Student: The target is a diguanylate cyclase phosphodiesterase domain-containing protein from Companilactobacillus: MSLQNIKEFSLLLHQYNIALVIDDVGTGSNTFDNIKFLLPYVDKIKLAMQNLRMENRAEEIPGYIAFWVKQAKKYCLDMVLEGVEDSNDQVLAEKFGIDLQQGYLYGKPSMV

The starting minibinder is: MLRIKRTRAYFIGKNRRIVIRIELENDDGEVITIESVKSPGISLEEWREKLRRKVLEAAEKLQ

In silico complex, binder last:
């Protein structure tokens, strides 16, 4: 999809109060270098702690969060911390000031 | 042409607000994700259908 189409789609979605989202930032194919050009035009990013855990990179989680908090501030993005499974994860989210959290602690996703 | 590939609902935050997530796919297989928090006073089913219609309406205007 072209950059111009993404800009137009974002504007249309805002009229309906719908967020344009980038999932799994910083992992898989959604590295910063790959998605940075989209950041000015999206509304929300989701940080996937579970992806780092599955890759045996859990020790990188604090730095990962810190990096993307800076990007969210720079680009005025809403943030969701994904993979919140226990109170330790909640404390970590609170340490970095992340209010929106998702994970099995809050209920598993359901198909609708 | 953008098509709805998948629709999910989940809880977000300590208040367990309901979010609907829709994945859209174009003819090239590229995926765009959108989300919307469900308003109170409307059923999940009604909100899902309203959201899906609005998203497809927006996608049509991109032609």
């Amino acid at each position: 999809m072209s950059l111009q189409n993404i800009k137009e789609f974002s504007l249309l979605l805002h009229q309906y109060n719908i967020a344009l989202v980038i999932d799994d930032v910083g992992t898989g194919s959604n590295t910063f270098d790959n998605i940075k050009f989209l950041l000015p035009y999206v509304d929300k990013i989701k940080l996937a702690m579970q992806n780092l855990r599955m890759e045996n990179r859990a020790e990188e989680i604090p730095g990962y969060i810190a990096f993307w908090v800076k990007q969210a501030k720079k680009y005025c993005l809403d943030m969701v911390l994904e993979g919140v499974e226990d109170s330790n994860d909640q404390v970590l989210a609170e340490k970095f000031g992340i209010d929106l959290q998702q994970g099995y602690l809050y209920g598993k996703p359901s198909m609708v | 042409m953008l098509r709805i590939k998948r629709t999910r609902a989940y809880f977000i935050g300590k208040n367990r607000r309901i979010v609907i997530r829709i994945e859209l796919e174009n003819d090239d297989g590229e995926v765009i994700t959108i989300e919307s928090v469900k308003s109170p006073g409307i059923s999940l089913e009604e909100w899902r259908e309203k959201l899906r219609r609005k998203v497809l309406e927006a996608a049509e205007k991109l032609q």

Where do they meet?

Tutor: Binder strands pair with the target's backbone at Ala19, Val21 and Ser110, near its charged Asp23, Lys44 and Lys46. The binder's helix lies against the target's Phe9, Leu12, Tyr16 and Ile18. All structures and binding outcomes here are computed, not measured.

Student: What happens to binding with Glu30Gln and Lys54Val?

Tutor: It is predicted to weaken. Val54 still touches the target's Tyr16, but Gln30 loses glutamate's hydrogen bond to the target's Met1 backbone. The binder shifts, and its first strand pairs differently.

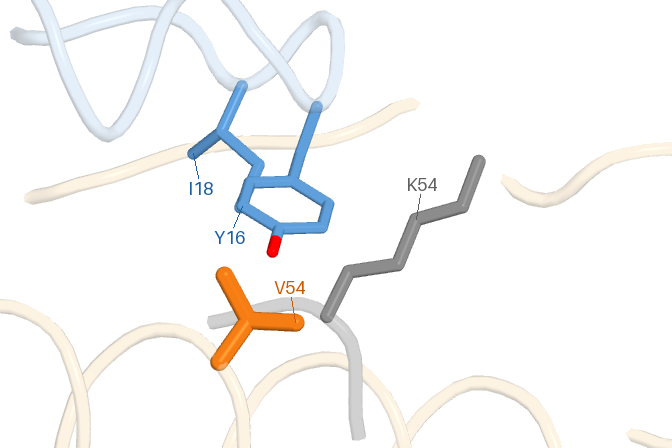
Lys54Val near the target's Tyr16 and Ile18, with the old side chain gray, the new orange and target residues blue. Each close-up shows one of several predicted models, with close polar atoms joined by dashes; the text counts only contacts that most of the models share.

Student: Would Ile34Val and Lys54Leu strengthen binding?

Tutor: No, predicted binding falls sharply, with no reliable placement. The original residues rest on the target's Ile18 and Tyr16, respectively, but those contacts don't explain so large a drop.

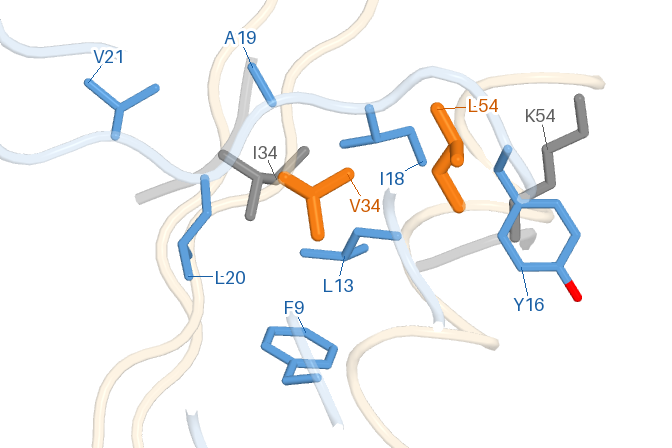
Ile34Val and Lys54Leu, overlaid on the earlier pose near the target's Tyr16 and Ile18.

Student: Would Leu2Val and Ala58Arg disrupt binding?

Tutor: Yes, severely, leaving the predicted arrangement uncertain. Both original residues touch the target's Phe9, and a long, charged arginine may not fit that greasy spot.

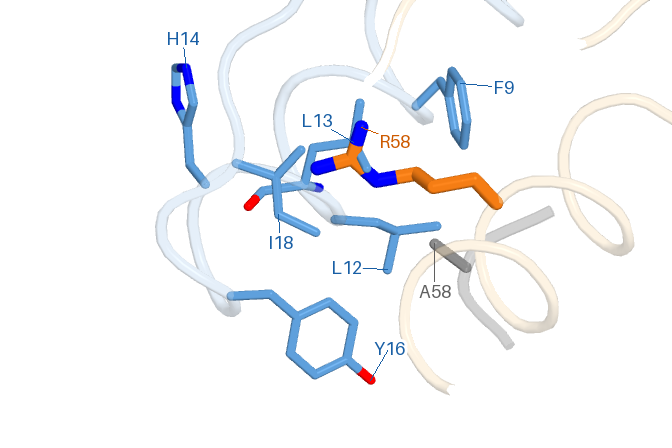
Ala58Arg, overlaid near the target's Phe9 and Leu12.

Student: How do Ala9Met, Lys14Glu and Glu57Tyr look?

Tutor: Very poor, with no dependable complex predicted. The changes enlarge a residue against the target's Val112, reverse a charge paired with its Glu94, and replace a hydrogen-bond partner of its Tyr16. Any could matter.

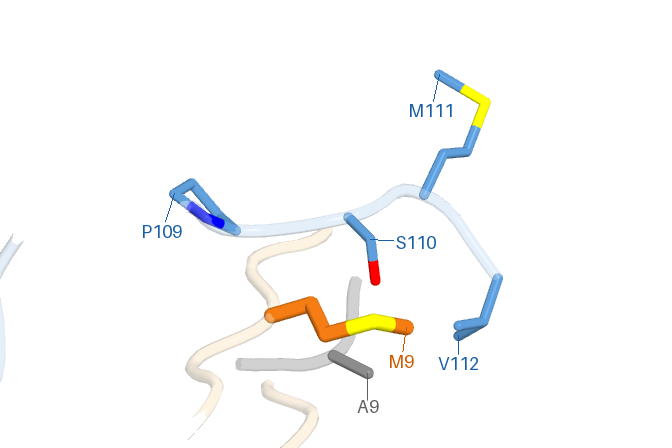
Ala9Met, overlaid near the target's Ser110 and Val112.

Student: Up, down or flat for Ile12Ser, Lys14Tyr and Leu24Met?

Tutor: Far down, and the predicted position is unclear. Serine probably cannot replace isoleucine's hydrophobic contact with the target's Val80 and Leu100, though the other changes also affect partners of its Glu94 and Phe9.

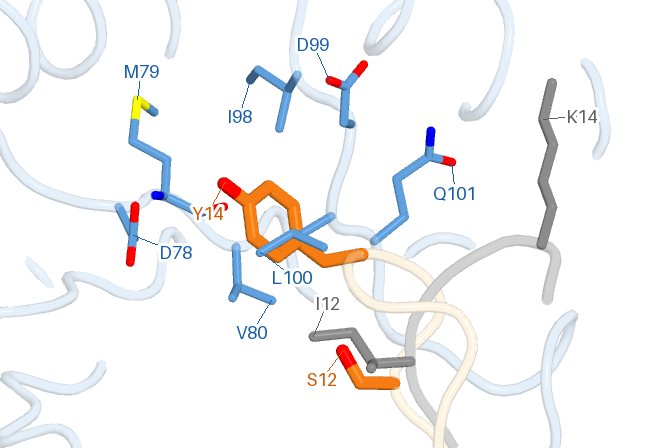
Ile12Ser and Lys14Tyr, overlaid near the target's Val80 and Leu100.

Student: What happens with Lys54Arg and Ala59Met?

Tutor: Predicted binding gets much weaker, without a settled fit. Lys54 leans on the target's Tyr16, and Ala59 grazes its Phe9. Both replacements are larger, so crowding is possible.

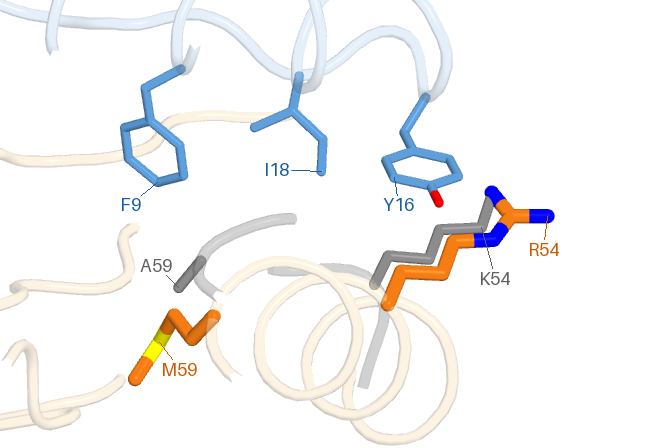
Lys54Arg and Ala59Met, overlaid near the target's Phe9 and Tyr16.

Student: Would Glu35Leu and Ala58Ile make binding stronger?

Tutor: No, it is predicted to weaken greatly, with no trustworthy placement. Leucine cannot form glutamate's salt bridges to the target's Lys44 and Lys46, while branched isoleucine may crowd its Phe9. This trial cannot separate the two.

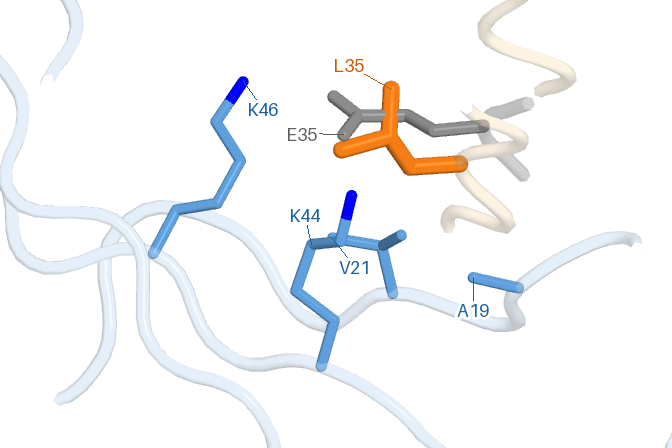
Glu35Leu, overlaid near the target's Val21, Lys44 and Lys46.

Student: Would Phe11Thr and Gly13Asn disrupt binding?

Tutor: No, predicted binding improves, making this the best design so far. Asn13 keeps glycine's backbone bond to the target's Gln101 and adds side-chain hydrogen bonds to the target backbone at Asp99 and Gln101. Binder Thr7 also pairs with the target's Val112. These gains may outweigh Thr11's fainter contact with the target's Tyr106 and the lost salt bridge to its Glu94.

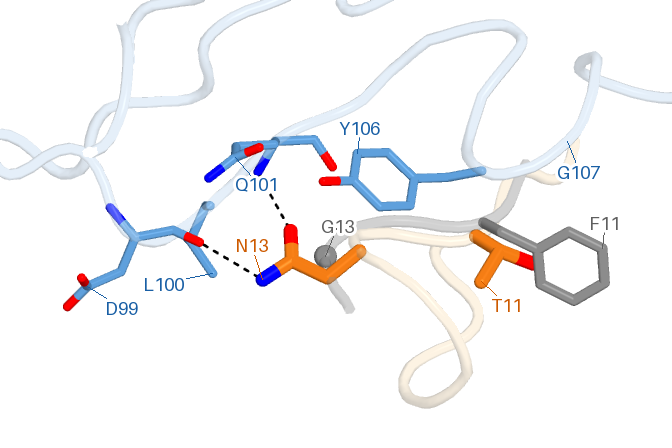
Phe11Thr and Gly13Asn beside the target's Asp99, Gln101 and Tyr106.

Student: How do Glu35Lys and Leu51Phe look?

Tutor: Very poor, with no clear binding mode predicted. Lys35 would face the target's Lys44 and Lys46, likely turning attraction into repulsion. Phe51 also adds bulk where leucine meets the target's Ile18.

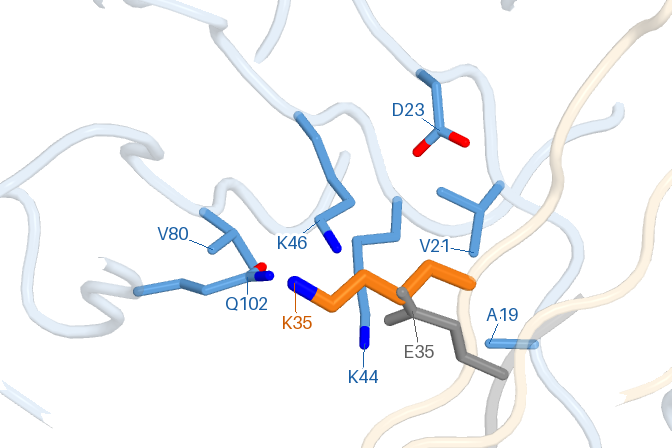
Glu35Lys, overlaid near the target's Lys44 and Lys46.

Student: Up, down or flat for Tyr10His, Arg17His and Arg21Gln?

Tutor: Steeply down, and the predicted fit is unreliable. Tyr10 hydrogen-bonds to the target's Lys46 and lies against its Gln102 and Pro109, which the shorter histidine may not manage. Arg21's salt bridge to the target's Asp23 goes too, while Arg17 has little contact to lose.

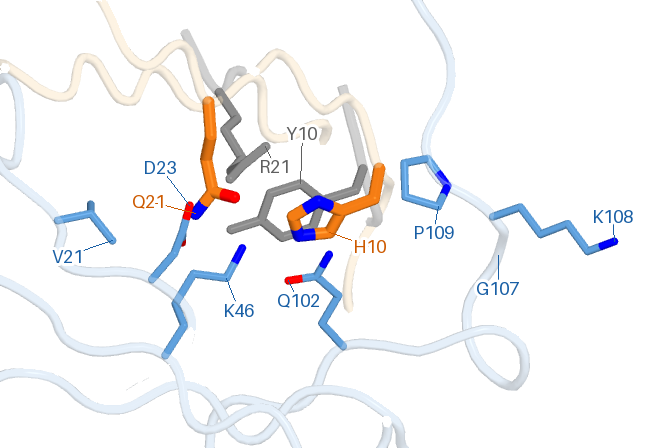
Tyr10His and Arg21Gln, overlaid near the target's Asp23, Lys46 and Pro109.

Student: What happens with Arg6Tyr and Glu30Gln?

Tutor: Predicted binding drops heavily, leaving the placement in doubt. Arg6 rests on the target's Met111, and Glu30 bonds to its Met1 backbone. Glu30Gln has now appeared in two setbacks, though never alone.

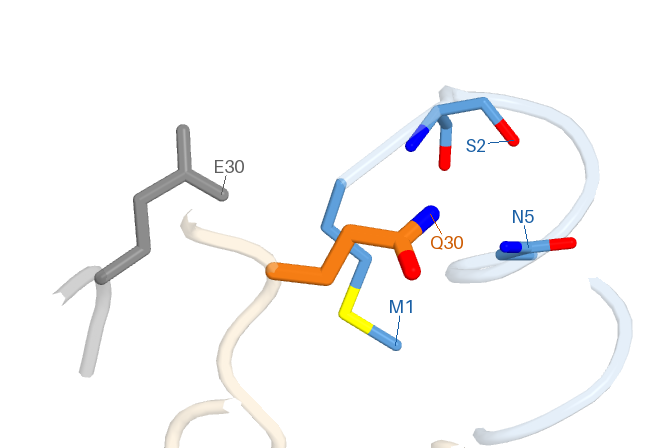
Glu30Gln, overlaid near the target's Met1 and Ser2.

Student: Would Leu51Asn and Leu62Val strengthen binding?

Tutor: No, it is predicted to stay about the same, so neither is kept. Val62 retains leucine's contacts with the target's Glu8 and Phe9. Asn51 only brushes its Ile18, suggesting that close packing there is dispensable.

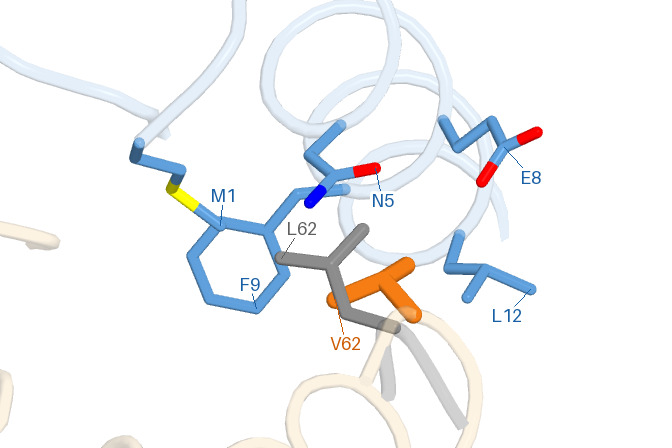
Leu62Val beside the target's Glu8 and Phe9.

Student: Would Arg21Asp, Ile34Ala and Leu51Ile disrupt binding?

Tutor: No, they enhance predicted binding, and all three join the best design so far. Arg21 paired with the target's Asp23 but sat near its like-charged Lys46. Asp21 reverses this, pairing with Lys46, while binder Arg8 takes over the bridge to Asp23. Ala34 has little contact left with the target's Ile18, and Ile51 keeps touching it. The new charge pairing plausibly helps, but it is not tested alone.

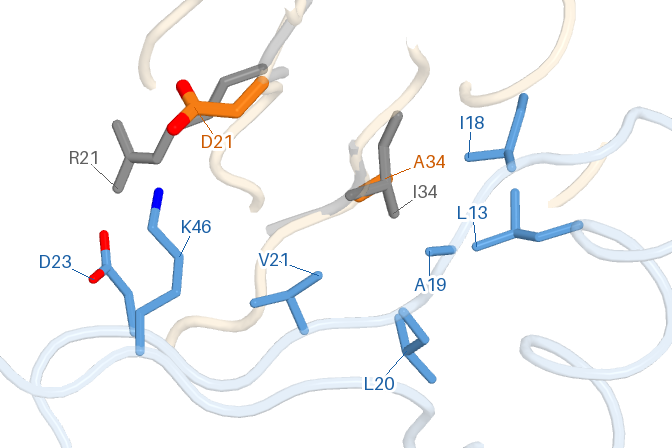
Arg21Asp and Ile34Ala near the target's Ile18, Asp23 and Lys46.

Student: How do Glu35Lys and Ala59Tyr look?

Tutor: Very poor, with no convincing complex predicted. Lysine again replaces a partner of the target's Lys44 and Lys46, which fits repulsion, although tyrosine could also crowd its Phe9.

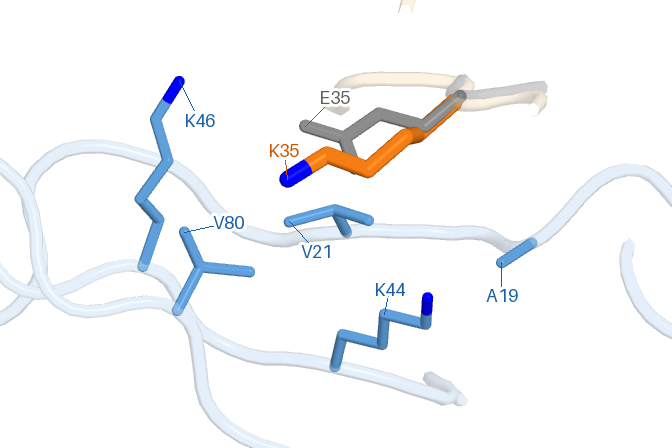
Glu35Lys near the target's Val21, Lys44 and Lys46.

Student: Up, down or flat for Leu2Phe and Asn13Asp?

Tutor: Down, as predicted binding goes. Asp13 keeps the backbone pairing with the target's Gln101 but loses the side-chain bonds, probably because aspartate has no amide to donate them. Phe2 touches the target's Met1 but no longer its Phe9.

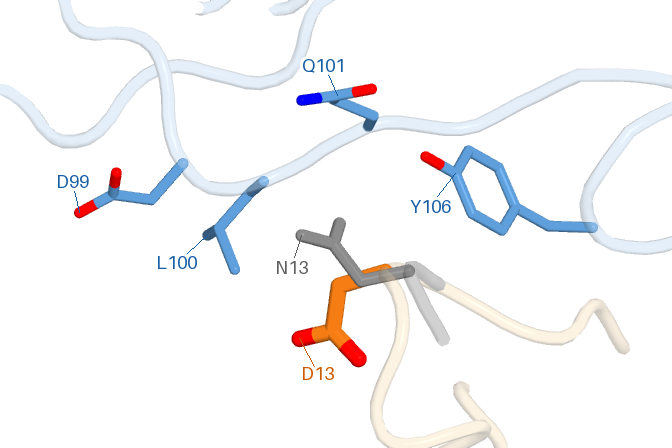
Asn13Asp beside the target's Asp99 and Gln101.

Student: What happens with Arg8Asn and Asn13Leu?

Tutor: Predicted binding is roughly unchanged, and neither is kept. Asn8 gives up arginine's contacts with the target's Asp23 and Met111. The binder shifts, and Leu13 trades asparagine's bonds for packing on the target's Leu100 and Gln102 and a backbone bond to Leu100, which may compensate.

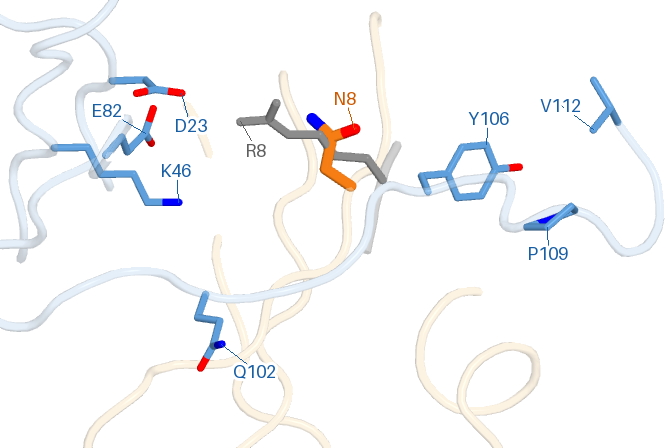
Arg8Asn near the target's Asp23, Lys46 and Tyr106.

Student: Would Glu35Met and Ala58Ser strengthen binding?

Tutor: Yes, it is predicted to get stronger, and this becomes the best design so far. Met35 loses both salt bridges but keeps the backbone bond to the target's Ala19 and lies along its Val21 and Lys44. Those bridges therefore seem optional, perhaps because Asp21 now partners the target's Lys46. Ser58 stays small and still meets the target's Phe9 and Leu12, while binder Ala59 gains contact with Phe9.

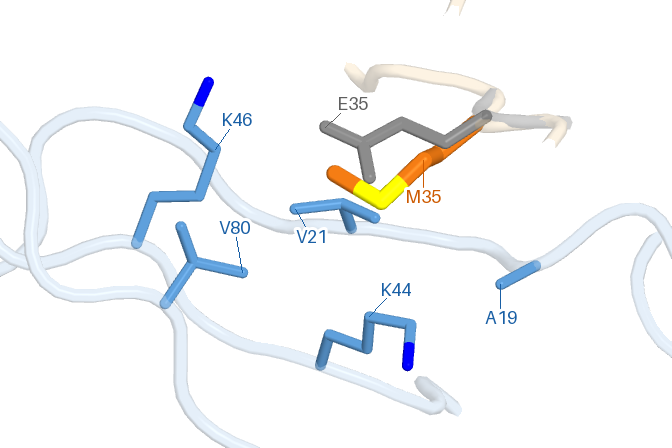
Glu35Met beside the target's Ala19, Val21 and Lys44.

Student: Would Asp21Ile and Lys54Met disrupt binding?

Tutor: Yes, predicted binding suffers badly. Ile21 loses the salt bridge to the target's Lys46 and makes no lasting contact, while Met54 still rests on its Tyr16. The lost bridge is the likelier cause, though neither change is isolated.

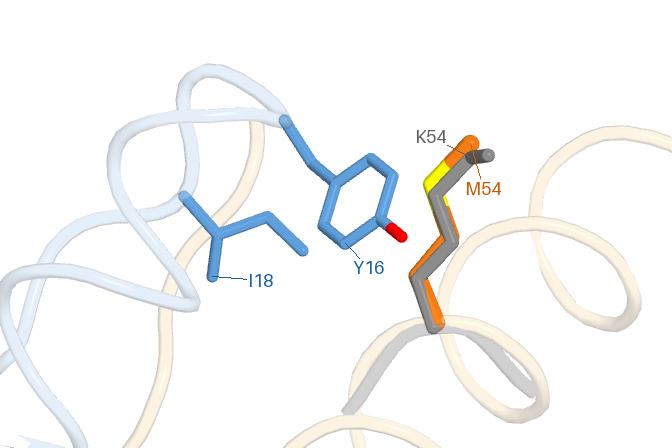
Lys54Met beside the target's Tyr16 and Ile18.

Student: Which design is best overall?

Tutor: The one carrying Phe11Thr, Gly13Asn, Arg21Asp, Ile34Ala, Glu35Met, Leu51Ile and Ala58Ser. Its predicted binding is far better than the start's, with a confidently modelled interface: MLRIKRTRAYTINKNRRIVIDIELENDDGEVITAMSVKSPGISLEEWREKIRRKVLESAEKLQ

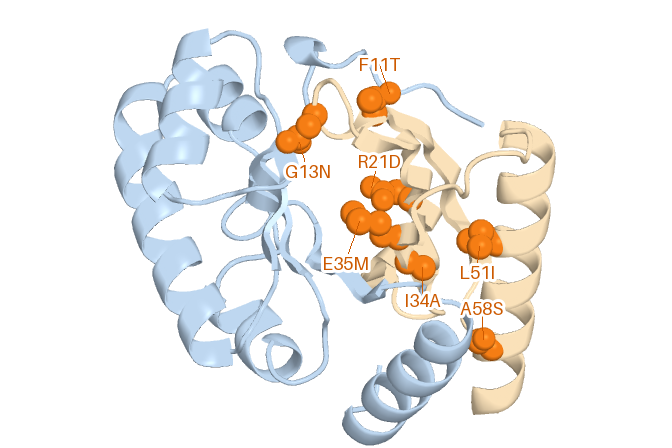
The final complex, with the target pale blue, the binder pale orange and changed side chains as orange spheres.

Student: What does this target want from a binder?

Tutor: The predictions favor backbone pairing from binder positions 7, 9, 33 and 35 to the target's Val112, Ser110, Val21 and Ala19. They favor aspartate at 21 and tyrosine at 10 facing the target's Lys46, and methionine at 35 along its Val21 and Lys44. Asparagine at 13 suits the target backbone at Asp99 and Gln101, though a leucine variant does about as well in a shifted position. The target's Phe9 seems to prefer small residues at binder positions 58 and 59, with aliphatic ones at 2, 24 and 62.

The predictions argue against lysine at 35, aspartate at 13 and bulk at 58 or 59. Every variant that replaces the binder's Ile12, Glu30 or Lys54 also fares worse. Since the changes always come in groups, each of these preferences is an inference.